User: The target is a bacterial SnoaL-like domain-containing protein, and the binder is a nanobody.

Target sequence: MSQPTSPFSTLARRYLEVFNAGDATRRRALIERLFTPEATYTDPLGSVAGWDGIDTFVAGAQRQFAGLSFELGGQVDGHNHIARFQWRLGQGGASEPVVIGFDVIVTEGERISAVYGFLDKVPA

Starting nanobody: EVQLVESGGGLVQPGRSLTLSCAASGFTVRYSTMGWYRQAPGKQRELVAAISLVRIEYADSVKGRFTISRDNAKNSIYLQMNSLRPEDTALYYCAAFRWLTNKDYWGQGTQVTVSS

Predicted starting complex, target first:
Amino acid sequence: MSQPTSPFSTLARRYLEVFNAGDATRRRALIERLFTPEATYTDPLGSVAGWDGIDTFVAGAQRQFAGLSFELGGQVDGHNHIARFQWRLGQGGASEPVVIGFDVIVTEGERISAVYGFLDKVPA
Amino acid sequence: EVQLVESGGGLVQPGRSLTLSCAASGFTVRYSTMGWYRQAPGKQRELVAAISLVRIEYADSVKGRFTISRDNAKNSIYLQMNSLRPEDTALYYCAAFRWLTNKDYWGQGTQVTVSS
């Protein structure tokens, strides 16, 4: 039985909290605490960088997915300075997730320096 | 460069059907929120239908008559307009929201006129 809380699990949960934070001031504060100033985010659509780029991307995701929330879809697996995890986007609780994704994060100290995202399930 | 090109507008009689098309270039429609808006003379632009990764929405005035759809292979969206009424007369715009950049993009519009 694996440990339910680890440094990587804590980072992954904080990462998802950024996407779930509805207040823009709170979201920006979370981003600045969680990411290095030059952190990058890459997914199938492209890349963004820095706190400004990440904040803009998260705002766009929140606008597109309004009314839905992000949750961890399983255990966070990590070693050295990288971790991977599944996330699920939906109404929450017992509801079926609408989107399932898989992210890899790269750390520098207690912060995230890079995110690489993949989409495992999207609606047709 | 992002471009949206609408087509399929025209003059039709009340009760008839019309299909609008919007071809997108410079991005993939698969992950974008896309929609149709319309503007009648002297009125504000209004949402007609939107399709996103997670949901489809319609204005109350068109529910049951209009259907939005997406064809990822053709990088296009469509608006099937059935049971057209004179009140549907407007300039119809294709719009896209790309969540990665948090930006909206608009086409030039295609005119739909419903008249005897």

What does the site look like?

Model: It centres on a target helix bearing F57, G60, A61, R63, Q64 and F65, next to hydrophobic strand and loop residues such as L45, L68, V98, V99, L119 and V122. All structures and outcomes here are computed, and none is measured. Numbering is sequential along each chain, without an antibody scheme.

In the nanobody's CDR3, F97, W99, L100 and N102 lie along that helix, and D104 forms a salt bridge with target R63. L53 and V54 of CDR2 cover the patch around target F65, while Y31 of CDR1 rests against target L45 and L119.

User: What does S to N at binder position 52 do?

Model: It is predicted to be neutral. Serine has no lasting contact, whereas asparagine leans on target Q64 and hydrogen bonds to its backbone. Binder N102 meanwhile loses target G60, which may offset the gain. The parent sequence, meaning the best design so far and the basis for each step, stays unchanged.

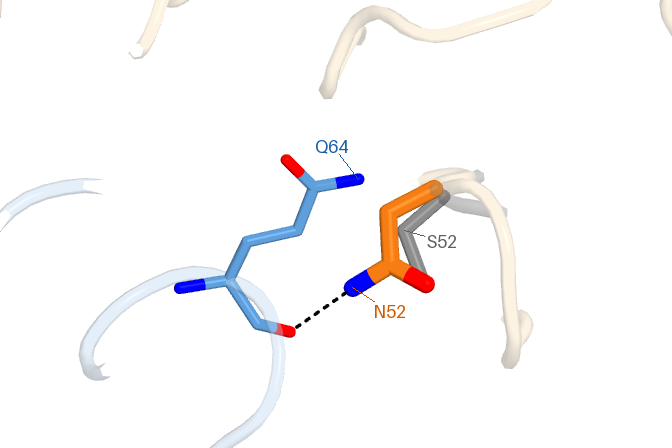
S to N at position 52 beside target Q64, with the old side chain gray, the new one orange and target residues blue. Here and below, any dashes link polar atoms that lie close in one sampled model; the text follows the consensus of the predictions, so the two can differ.

User: And T to A at position 33, in CDR1?

Model: The modelled interface improves, and A33 enters the parent sequence. Threonine only grazes target Q64, but alanine settles against it, and binder R55 gains a hydrogen bond to that residue's backbone. Removing a branched side chain plausibly lets the helix sit closer.

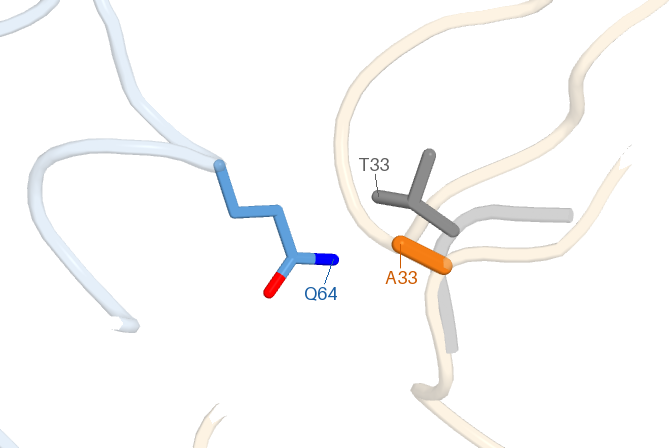
T to A at position 33, with target Q64.

User: How does S to N at position 52 behave alongside A33?

Model: Again it is predicted to be neutral, so serine stays. Asparagine replaces simple packing against target Q64 with hydrogen bonds to its backbone and side chain, but the salt bridge from binder D104 to target R63 disappears.

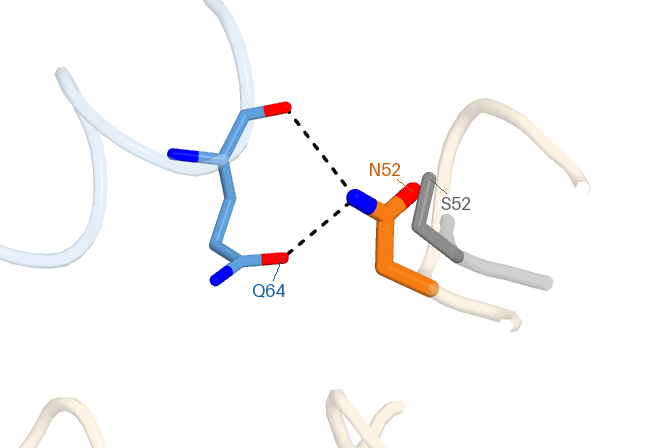
S to N at position 52, shown with target Q64.

User: What about L to I at position 53?

Model: This mutation is predicted to be harmless, though it is not kept. Both isomers contact target F65 and V99, and only leucine reaches V122, a contact that seems dispensable here.

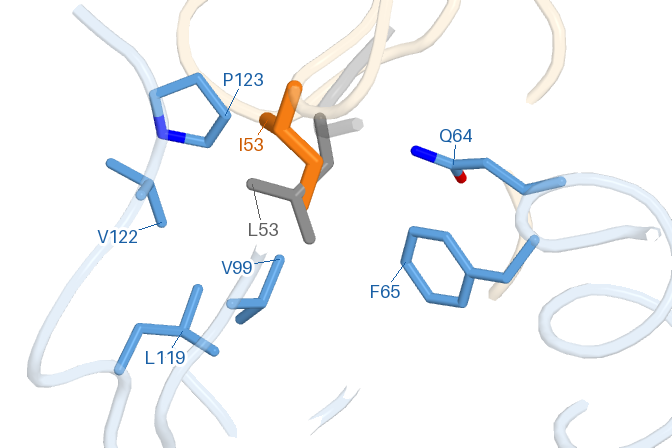
L to I at position 53 among target F65, V99 and V122.

User: Suppose Y to F at position 31 comes with V to M at position 54.

Model: The pair is predicted to be deleterious and is dropped. In the parent sequence, Y31 meets target P44, L45, L119 and V122, and V54 meets target F65, L68 and V98. The variant cannot be placed reliably on the target, so there are no new contacts to interpret, and neither mutation can be singled out.

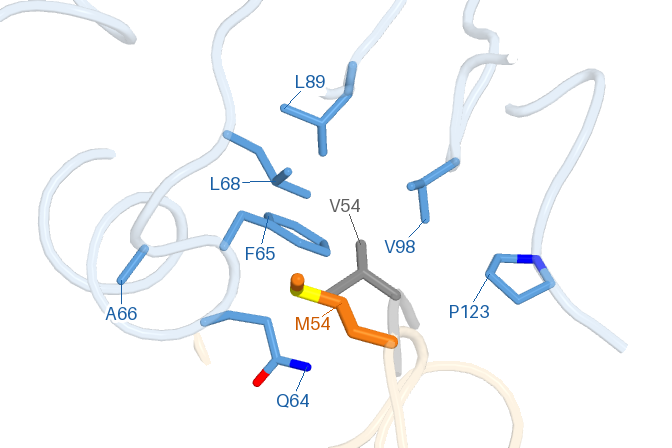
V to M at position 54, with target F65, L68 and V98.

User: What happens with L to S at position 100?

Model: It is expected to enhance affinity, and S100 is carried forward. Leucine lies against target G46, V48 and F57, while serine only skims V48, T56 and F57. Elsewhere, binder L53 gains target L119. A small polar residue here may let the rest of the nanobody seat better, even at the cost of local contact.

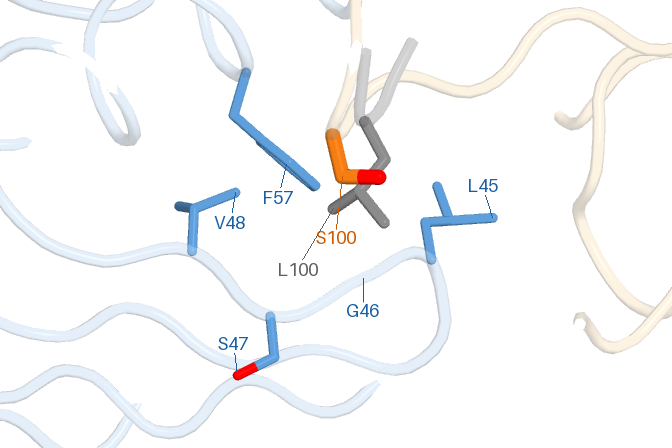
L to S at position 100 near target G46, V48 and F57.

User: And F to S at position 97?

Model: The modelled interface deteriorates, so F97 remains. Its ring spans target G60, R63 and Q64, whereas serine scarcely reaches R63. Glycine leaves a flat spot on a helix that an aromatic ring can cover, and new contacts from binder R55 and N102 apparently do not make up for uncovering it.

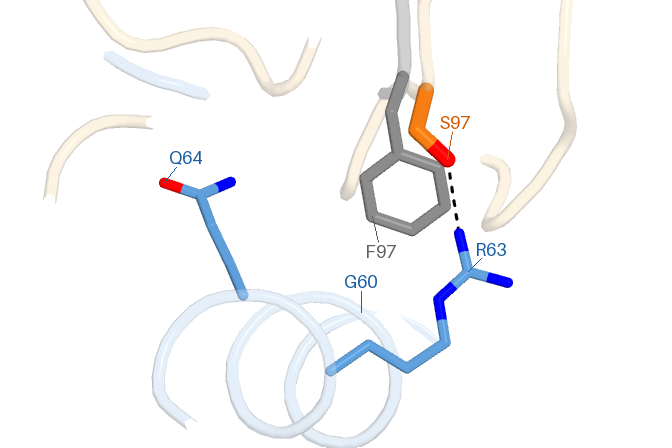
F to S at position 97, with target G60, R63 and Q64.

User: How about V to Y at position 54?

Model: Little change in affinity is expected, and valine stays. Tyrosine keeps target L68 and V98, trades F65 for P123 and hydrogen bonds to the backbone of Q64. Binder S100 gains target F57 as binder L53 loses target L119, so the exchanges seem to balance.

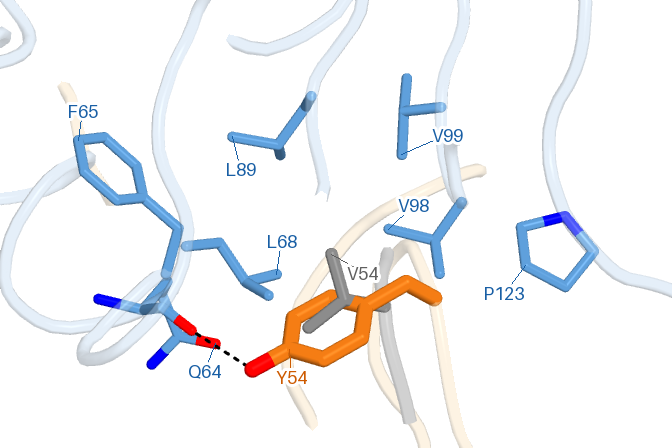
V to Y at position 54 among target Q64, L68, V98 and P123.

User: What follows from R to F at position 30 plus S to Y at position 52?

Model: This step is predicted to be severely harmful and is discarded. Beforehand, binder R30 has no stable contact and S52 just brushes target Q64; afterwards, no dependable binding arrangement emerges. Tyrosine might crowd the helix, but the two mutations cannot be separated.

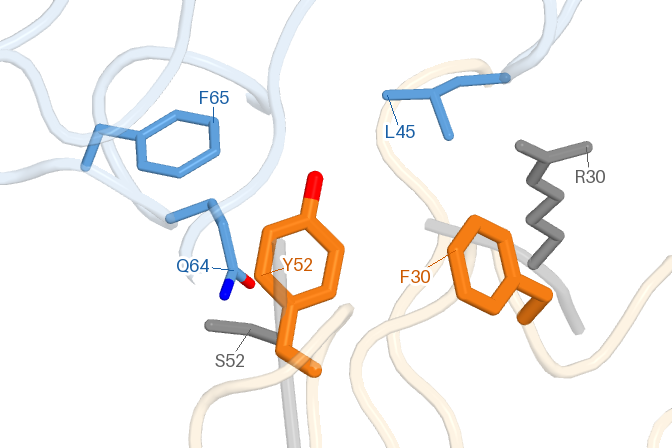
S to Y at position 52 and R to F at position 30, with target L45, Q64 and F65.

User: And T to R at position 28?

Model: It is expected to reduce affinity, so threonine is retained. Neither residue at this CDR1 position holds a contact with the target. Binder Y31 loses target V122, and binder R55 gains a hydrogen bond to the backbone of target A66, but these shifts do not clearly explain the result.

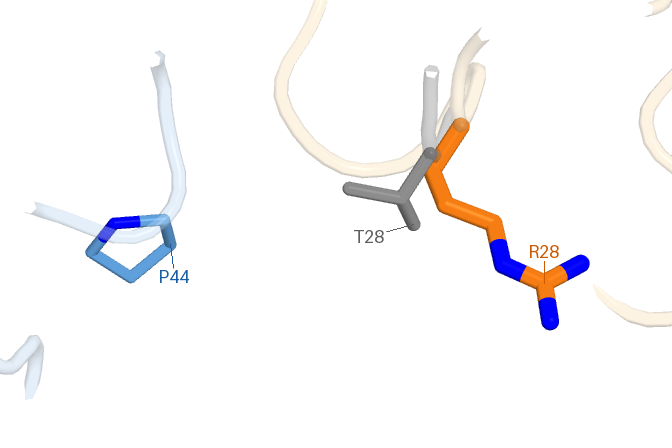
T to R at position 28, with target P44.

User: What does F to I at position 97 do?

Model: It is predicted to be harmful and is not adopted. Isoleucine holds target R63 but gives up G60 and Q64, and binder Y31 loses target V122. Together with the serine result, this suggests that the position needs the breadth of a ring, and that hydrophobicity alone falls short.

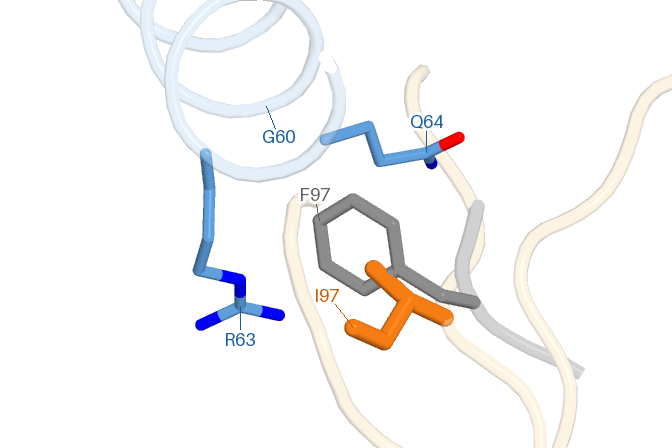
F to I at position 97 beside target G60, R63 and Q64.

User: How does A to L at position 33 fare?

Model: The modelled interface deteriorates, and alanine stays. Where alanine nestles against target Q64, the larger leucine makes only glancing contact with R63 and Q64. Binder S52, R55 and N102 gain contacts, but F97 loses target Q64 and L53 loses target L119, as though the added bulk shifts the whole fit.

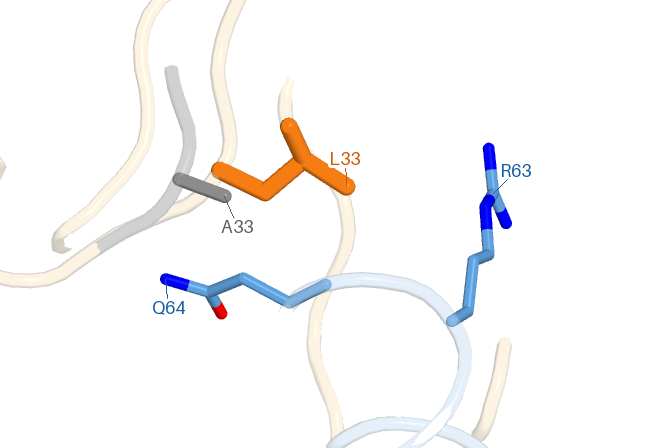
A to L at position 33, with target R63 and Q64.

User: What about Y to F at position 31 with S to E at position 52?

Model: Together they are expected to reduce affinity sharply, and neither is kept. Phenylalanine preserves tyrosine's contacts with target P44, L45, L119 and V122, and glutamate, like serine, only grazes target Q64. Binder A33 loses its contact with that glutamine, which hardly explains so large a drop. The missing hydroxyl or the new charge could matter, but neither is tested alone.

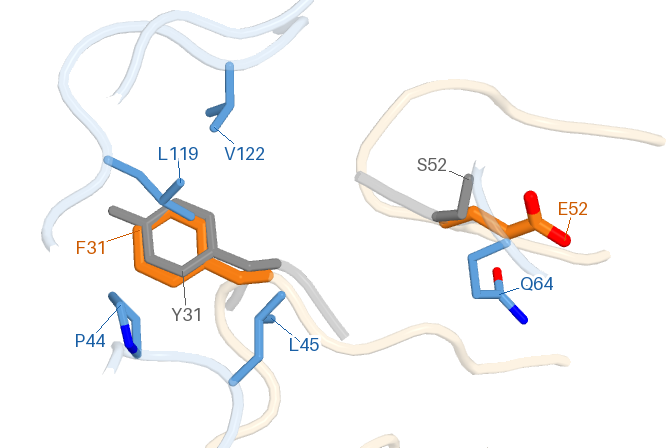
Y to F at position 31 and S to E at position 52, with target P44, L45, Q64, L119 and V122.

User: And W to F at position 99 with N to G at position 102?

Model: This pair is predicted to be strongly beneficial, and both mutations join the parent sequence. Phenylalanine retains tryptophan's contacts with target L45, F57, A61, Q64 and F65, and adds G60. Asparagine lightly touches target T56, A59, G60 and R63, and glycine only T56. Binder R55 gains a hydrogen bond to the backbone of target A66, while Y31 loses target L45. The smaller ring may fit the helix more snugly, and glycine may relax the loop, but the credit cannot be divided.

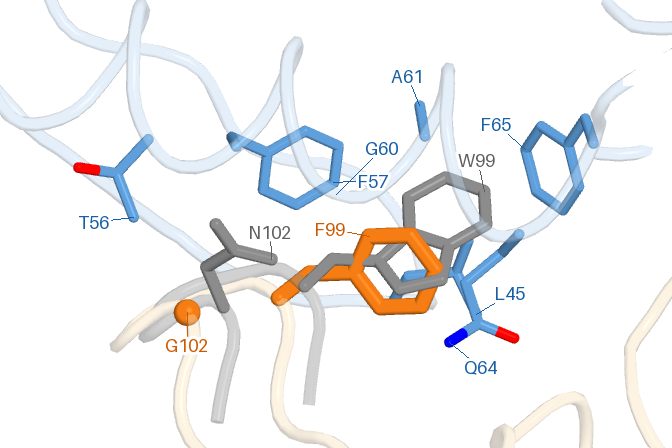
W to F at position 99 and N to G at position 102, with target L45, T56, F57, G60 and F65.

User: What comes of L to I at position 53 plus F to L at position 99?

Model: The combination is predicted to be deleterious, so the parent sequence stands. Binder I53 keeps target F65 but loses V99, L119 and V122. Binder L99 loses target A61, Q64 and F65. The D104 salt bridge also breaks, and binder F97 parts from target Q64. Since isoleucine alone is tolerated in an earlier parent sequence, losing the ring is the likelier cause, though the backgrounds differ.

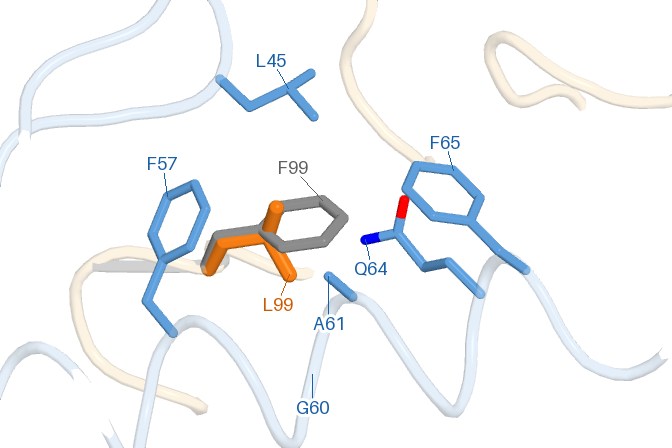
F to L at position 99 among target L45, F57, A61, Q64 and F65.

User: How about T to S at position 101?

Model: The modelled interface is essentially unchanged, and threonine stays. Either residue merely brushes target T56, so the methyl group seems to matter little.

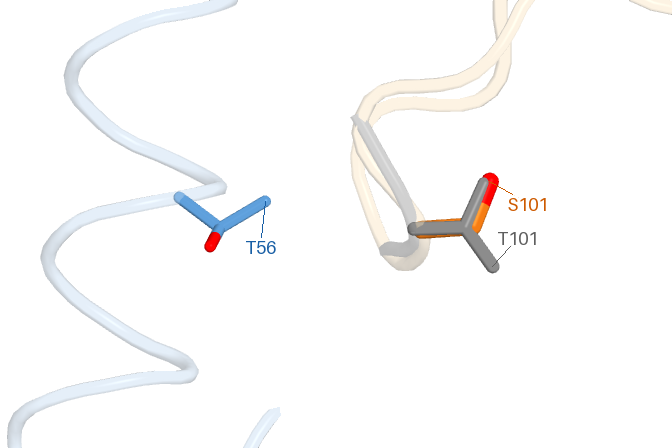
T to S at position 101, with target T56.

User: What does A to N at position 33 do?

Model: It is predicted to be harmful, so A33 remains. Asparagine still lies against target Q64 and adds a hydrogen bond to it, but binder D104 loses its salt bridge with target R63. With threonine, leucine and asparagine all trailing alanine, space here appears tight.

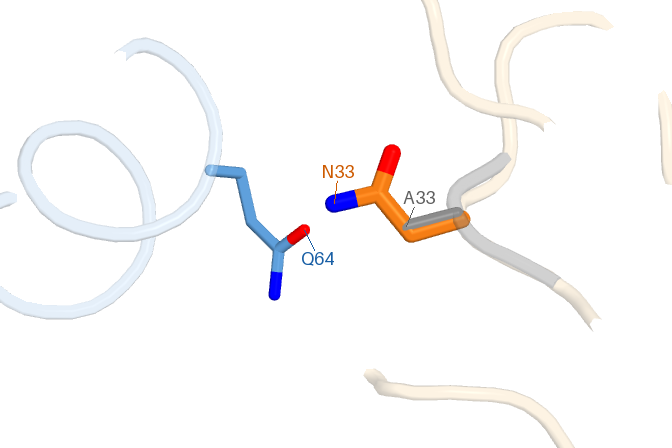
A to N at position 33 beside target Q64.

User: And F to R at position 99 with S to G at position 100?

Model: The modelled interface deteriorates badly, and both are rejected. Arginine keeps the ring's contacts apart from target Q64, and glycine, like serine, only skims the area around target V48 and F57. Binder Y31 regains target L45, but F97 loses target G60 and R63, and L53 loses target L119. Placing a charge among hydrophobic residues is probably costly, although a looser loop from glycine could contribute.

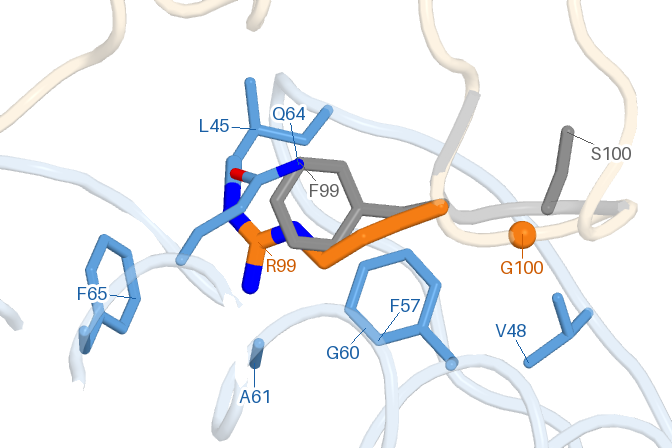
F to R at position 99 and S to G at position 100, with target L45, V48, F57, Q64 and F65.

User: What about V to H at position 54?

Model: This mutation is expected to reduce affinity, and valine is kept. Histidine holds target F65 and L68 but loses V98, which both valine and the tolerated tyrosine reach. Binder A33 also leaves target Q64, and R55 loses its hydrogen bonds to the backbone of target Q64 and A66. The more polar ring may suit this hydrophobic patch poorly.

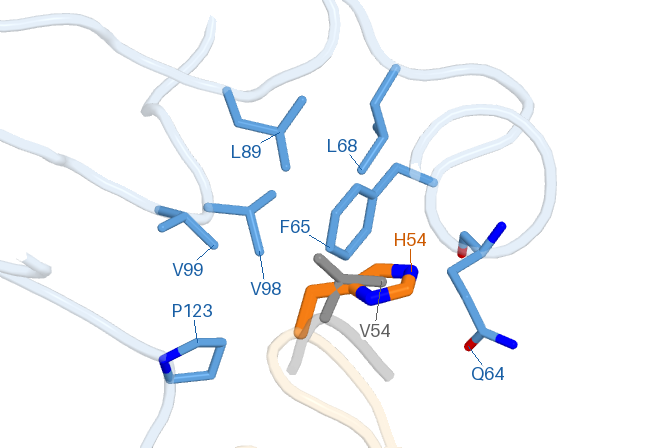
V to H at position 54 among target F65, L68 and V98.

User: Which design comes out best overall?

Model: The one combining T to A at position 33, W to F at position 99, L to S at position 100 and N to G at position 102. It is predicted to be far better than the start, with a confidently modelled interface.

Final nanobody: EVQLVESGGGLVQPGRSLTLSCAASGFTVRYSAMGWYRQAPGKQRELVAAISLVRIEYADSVKGRFTISRDNAKNSIYLQMNSLRPEDTALYYCAAFRFSTGKDYWGQGTQVTVSS

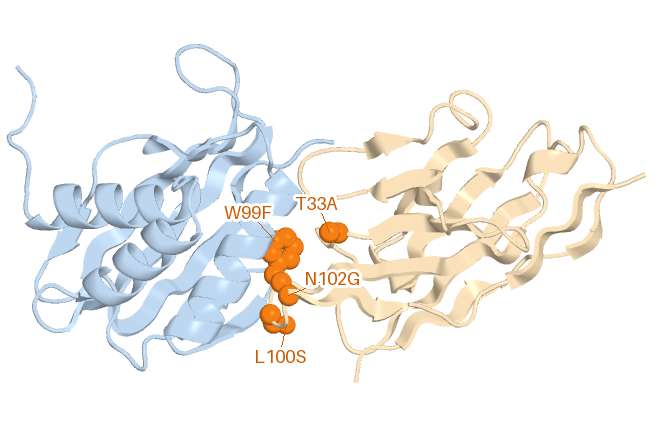
The whole final complex, with the target pale blue, the binder pale orange and side chains that differ from the start as orange spheres.

User: So what does this target want from a binder?

Model: The predictions favor aromatic rings against the target helix: binder F97 over target G60, R63 and Q64, and binder F99 among target L45, F57, A61 and F65. They favor hydrophobic side chains at binder positions 53 and 54, around target F65, V98 and V99, and keeping Y31 against target P44, L119 and V122. Polar anchors come from binder R55, bonded to the backbone of target Q64 and A66, and binder D104, paired with target R63.

Around these, small binder residues are preferred: alanine at 33, serine at 100 and, in company with F99, glycine at 102. The predictions argue against enlarging position 33, removing the ring at 97, and placing histidine at 54 or arginine at 28. Paired mutations also cast doubt on nonaromatic residues at 99 and on bulky or acidic ones at 52. An extra hydrogen bond to target Q64 from position 33, 52 or 54 brings no predicted gain, and each time a contact is lost elsewhere.